The surface this nanobody covers on its target, a BolA family transcriptional regulator from a Legionellales bacterium, is a helix lying beside the exposed edge of a β-strand. The helix offers a mix of hydrophobic and charged side chains, and the strand offers backbone hydrogen bonds.

Target sequence: MIDPRITALKDKLNSAFKPSFLDIIDDSHLHVGHAGAEDNKLHITIRIKAKALDNLKRIQQHKMIYSSMSKEIESHFHAISITIL

Starting nanobody: EVQLVESGGGLVQPGGSLRLSCAASGFTISKYNMAWFRQAPGKEREFVAESYIRGFIMYGASVVGRFTMSRDDSKNTVYLQMNSLRAEDTAVYYCAADKNGSFNVDYDYWGQGTLVTVSS

Numbering runs sequentially along each chain, without an antibody scheme. All structures and binding effects here are model predictions, so experiments might show something different.

At the start, binder I57 and Y59 in CDR2 pair their backbone with target H78 and I80. Binder Y52 and F56 rest against target Y66, binder R54 forms a salt bridge with target E74, and binder E50, D98 and Y107 make polar contacts with target K63.

The swaps Y52W, G55L and I57L together sharply reduce predicted affinity. Before them, binder Y52 lies against target Y66, G55 grazes target H78, and I57 pairs with the strand edge. The variant cannot be placed reliably on the target, so its contacts cannot tell us which swap is responsible.

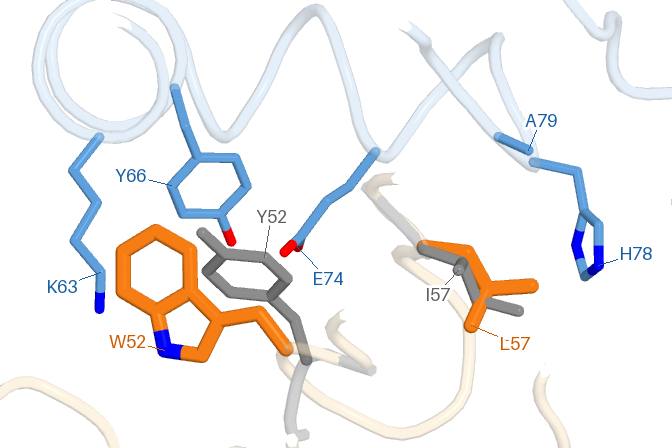
I57L and Y52W are laid onto the earlier pose near target Y66, H78 and A79, with old side chains gray, new ones orange and target residues blue. Dashes in these pictures mark polar contacts in a single prediction; only those that persist from model to model count as bonds in the text.

Against the starting design, the D98L and V105T variant wins on predicted affinity by a wide margin, and both swaps are kept. Binder L98 gives up the salt bridge to target K63, while T105 retains target I59 and adds Q60. Binder F103 shifts from target Q60 and M64 to Y66 and S67. With binder E50 already serving the lysine, a second carboxylate may cost more to bury than it returns, though neither swap is tested alone.

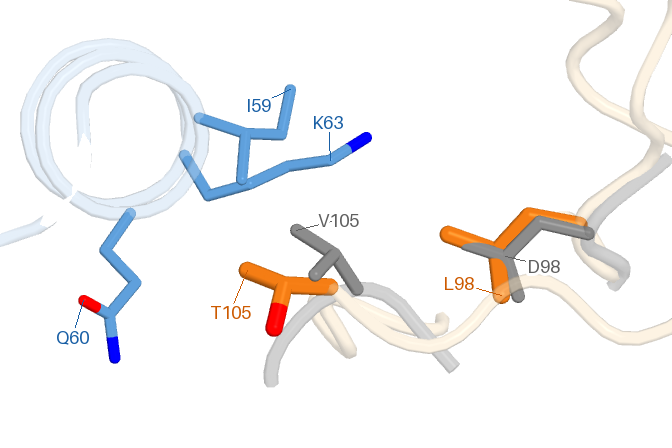
V105T and D98L are shown with target I59, Q60 and K63.

For Y52S with F103E, the predicted verdict is a badly impaired binder, with no dependable pose. The swaps remove aromatic rings from the patch around target Y66 and S67, which a small hydroxyl and a carboxylate probably cover poorly.

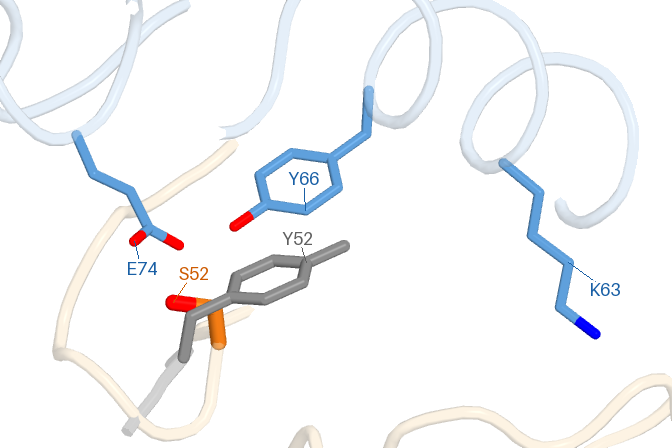
Y52S is shown with target K63, Y66 and E74.

The F56L variant's affinity is estimated to be higher than that of the best design so far, and it is carried forward. The leucine keeps most of the ring's neighbours, trading target I73 for F77. Binder R54 also gains a hydrogen bond to target Y66, although it now lies against the like-charged target K71. A smaller, branched hydrophobe may fit better between helix and strand.

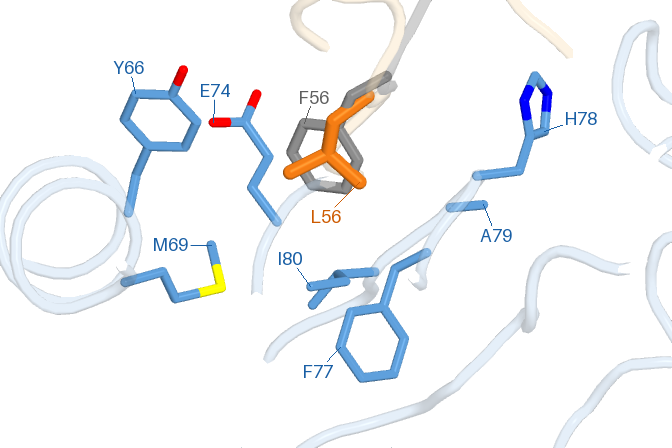
F56L is shown among target Y66, E74, F77, H78, A79 and I80.

Combining Y59F, F103M and Y107S greatly reduces modelled affinity. Binder F59 loses target S81 and the backbone bond to I82, M103 moves from target S67 toward Q60, K63 and M64, and S107 lets go of target I59 and K63. The salt bridge from binder E50 goes too. With losses on both strand and helix, no single swap can be blamed.

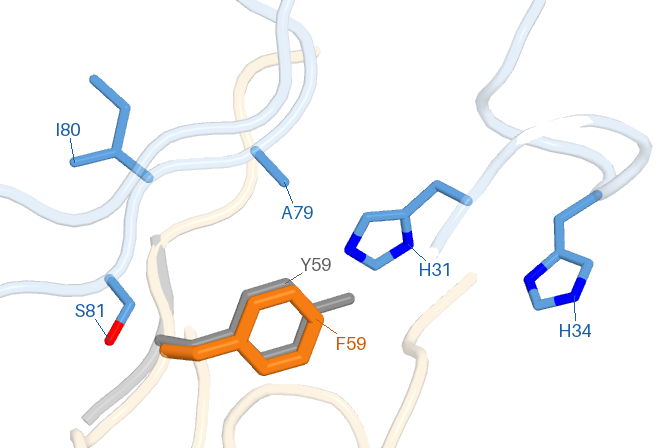
Y59F is shown with target A79, I80 and S81.

The F103L and N104E variant ties with the best design so far on predicted affinity and is set aside. Leucine touches target S67 as phenylalanine does, and binder residue 104 only brushes target K63, whether amide or acid.

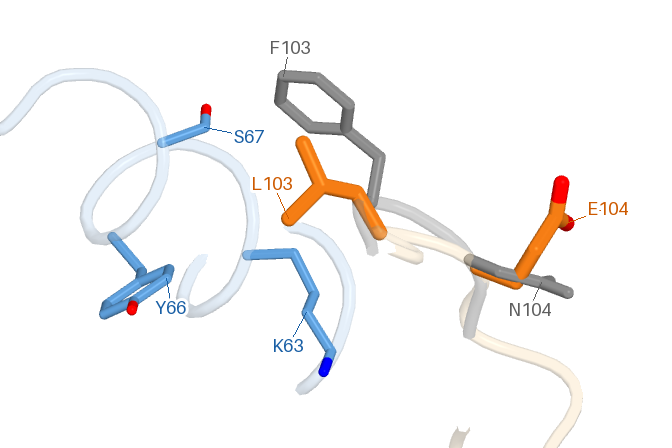
F103L and N104E are shown with target K63, Y66 and S67.

For G101N, the computed verdict is an equivalent binder, so glycine stays. The asparagine reaches weakly toward target K63 and Y66, where glycine has no lasting contact. Elsewhere, binder F103 gains target M64 while binder Y107 loses target I59.

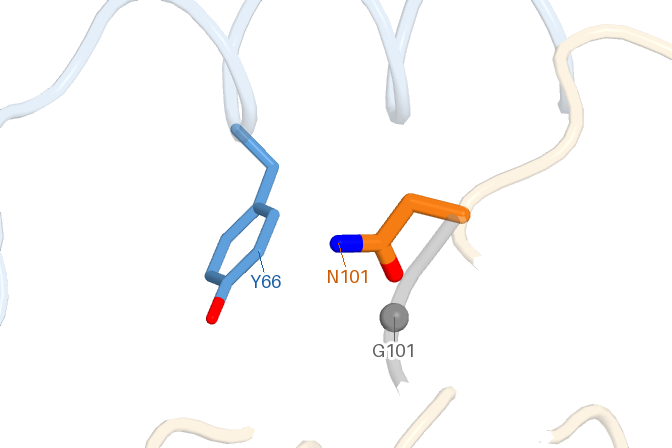
G101N is shown beside target Y66, with the old binder laid onto the new pose.

The Y52A variant's affinity is estimated to be far below that of the best design so far. Alanine still touches target Y66, but a methyl group offers much less surface than a ring. Binder R54, M58 and Y59 also lose packing against target E74, I82 and S81, respectively, suggesting that the tyrosine helps seat the rest of CDR2.

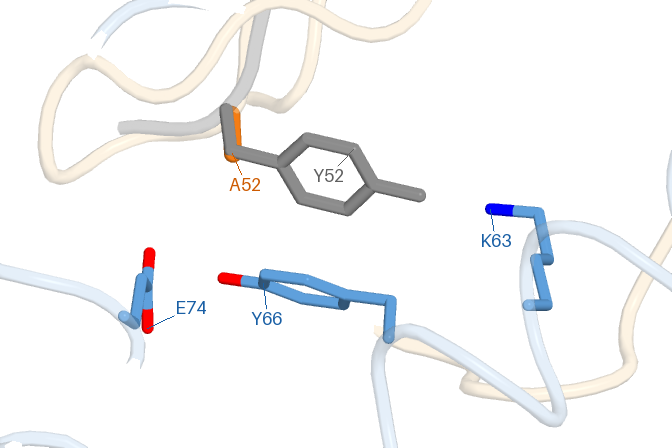
Y52A is shown with target K63, Y66 and E74.

The Y107F swap is predicted to be neutral for affinity and is not adopted. The ring stays against target I59 while the hydrogen bond to target K63 disappears, so the hydroxyl seems to contribute little overall.

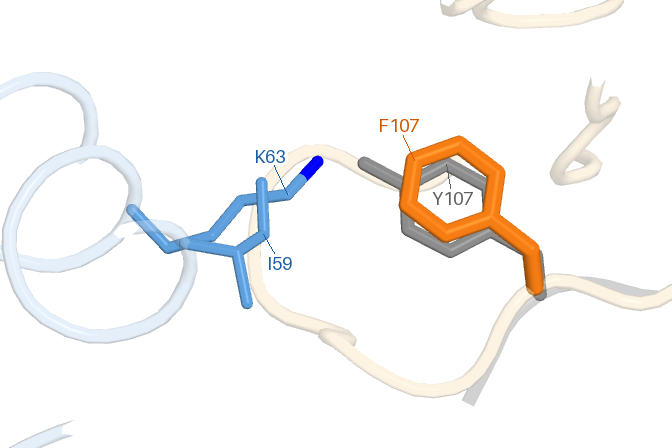
Y107F is shown with target I59 and K63.

Against the best design so far, Y59M ties on modelled affinity, and tyrosine stays. Methionine keeps the backbone bond to target I80 but loses the one to I82, along with packing against A79 and S81. Binder I57 picks up target A79, which may partly compensate.

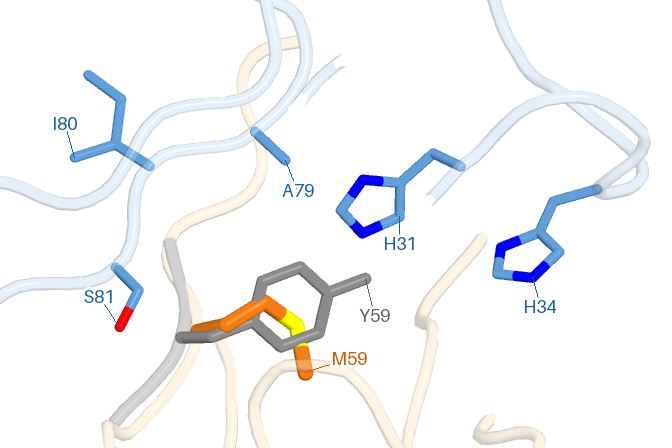
Y59M is shown with target A79, I80 and S81.

For Y52I, the predicted verdict is an impaired binder. Isoleucine still meets target Y66, but binder R54, M58 and Y107 lose packing against target E74, Y66 and I59, respectively. The penalty is milder than with alanine, as though hydrophobic bulk replaces only part of what tyrosine provides.

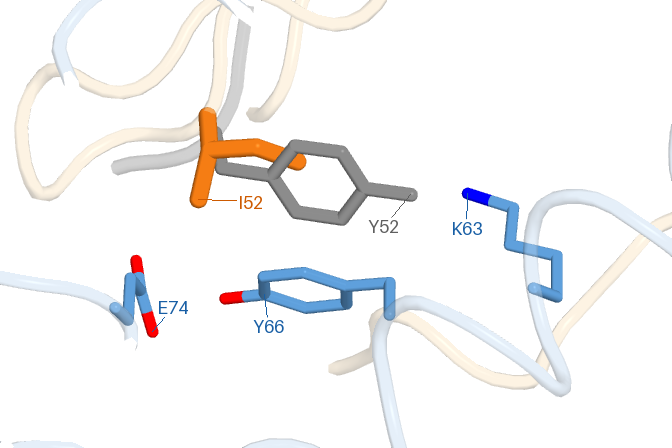
Y52I is shown with target K63, Y66 and E74.

With R54I, I57L and L98K, affinity is estimated to be much lower than that of the best design so far, and no trustworthy pose emerges. Isoleucine cannot reproduce the arginine's salt bridge to target E74 or hydrogen bond to Y66, and binder K98 would bring positive charge near target K63. Either could hurt, as could altering the strand-pairing binder I57.

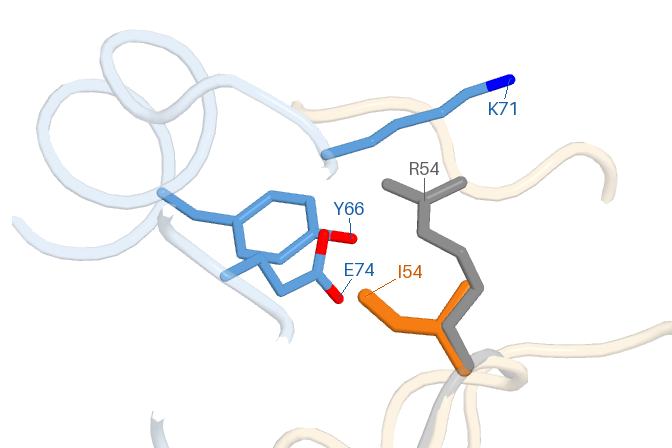
R54I is laid onto the earlier pose near target Y66, K71 and E74.

Together, G101N, F103L and Y107F enhance predicted affinity, and all are kept. Binder N101 now packs against and hydrogen bonds to target Y66, L103 covers target Y66 as well as S67, and F107 holds target I59 without the bond to K63. New backbone hydrogen bonds link binder A61 to target I82 and binder S102 to target K63. Each swap has already appeared in a neutral variant, so the gain seems cooperative, perhaps through a resettling of CDR3.

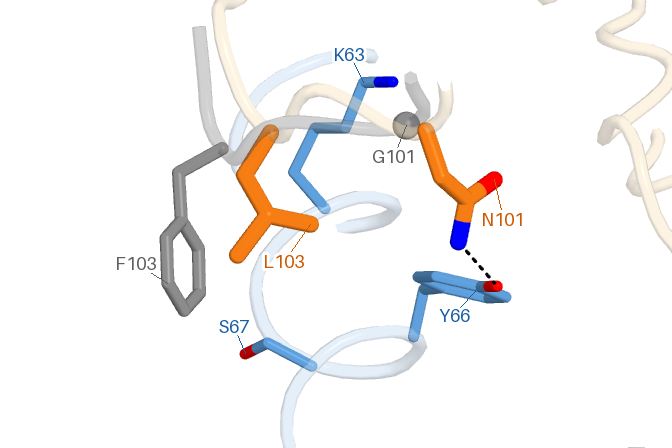
F103L and G101N are shown with target K63, Y66 and S67.

Against this new best design, the G55L, N101F and N104Q variant loses heavily on predicted affinity, and its placement is too uncertain to read. Phenylalanine cannot make the asparagine's hydrogen bond to target Y66. Binder G55, near target H78, may also need glycine's backbone freedom, but G55L is never tested alone.

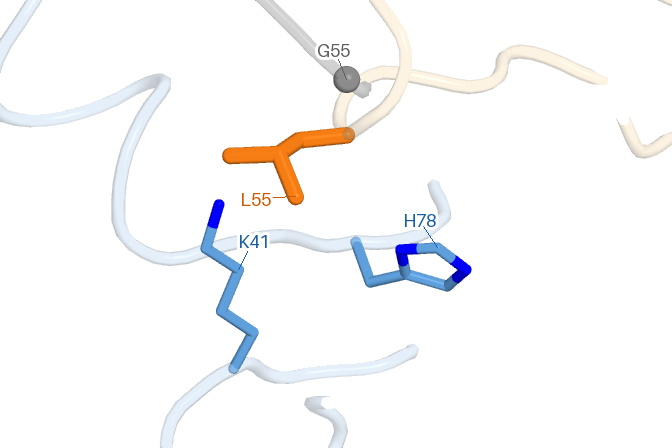
G55L is laid onto the earlier pose near target K41 and H78.

For Y52E with R54Q, the computed verdict is a severely impaired binder. Glutamate puts a charge against target Y66 in place of a ring, while glutamine loses the salt bridge to target E74 and the hydrogen bond to Y66. The strand pairing frays too, as binder Y59 and A61 release target I82.

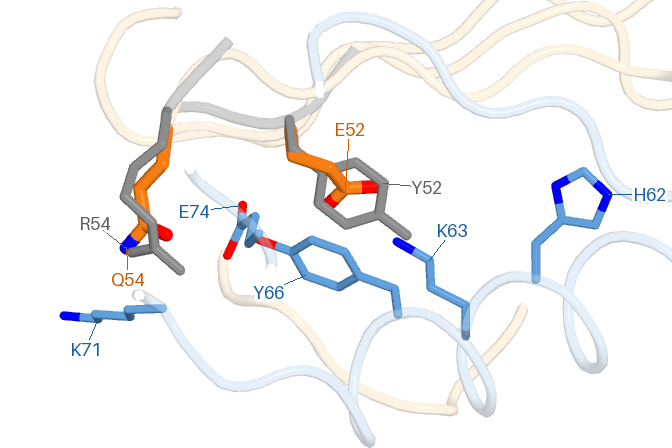
R54Q and Y52E are shown with target K63, Y66, K71 and E74.

The affinity of the N101G, L103G and T105V variant is estimated to be lower than that of the best design so far. The glycines give up target Y66 and only skim the helix, and they may make CDR3 floppier. Binder V105 keeps target I59 and Q60 and adds K63, apparently without making up the difference.

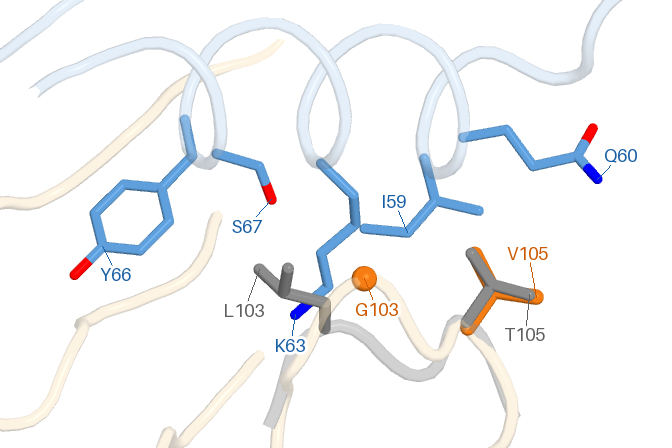
T105V and L103G are shown with target I59, Q60, K63, Y66 and S67.

The best design overall carries F56L, D98L, G101N, F103L, V105T and Y107F. It has a confidently modelled interface and is predicted to bind far better than the start.

Final sequence: EVQLVESGGGLVQPGGSLRLSCAASGFTISKYNMAWFRQAPGKEREFVAESYIRGLIMYGASVVGRFTMSRDDSKNTVYLQMNSLRAEDTAVYYCAALKNNSLNTDFDYWGQGTLVTVSS

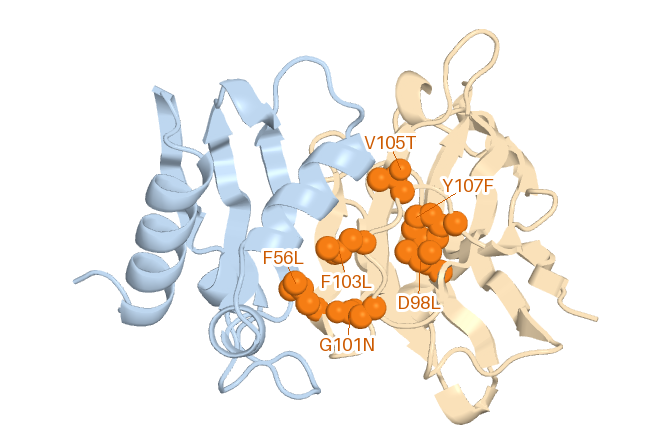
The whole final complex is shown with the target pale blue, the binder pale orange and the side chains that differ from the start as orange spheres.

The predictions favor a binder that pairs with the target's strand edge and surrounds target Y66. Binder positions 57, 59 and 61 supply the backbone pairing, and 59 tolerates methionine. Around target Y66, the preferred binder residues are tyrosine at 52, leucine at 56 and arginine at 54, which also reaches target E74. Asparagine at 101 and leucine at 103 add to this cover when combined with phenylalanine at 107. Target I59 suits a ring at binder 107, alongside framework F37 and F47. Near target K63, the models favor keeping binder E50, with leucine at 98 and threonine at 105 as a pair. The clearest thing to avoid is replacing binder Y52. Combined swaps also warn against removing the charge at 54, adding bulk at 55, using leucine at 57, and stripping CDR3 of the side chains that cover the helix.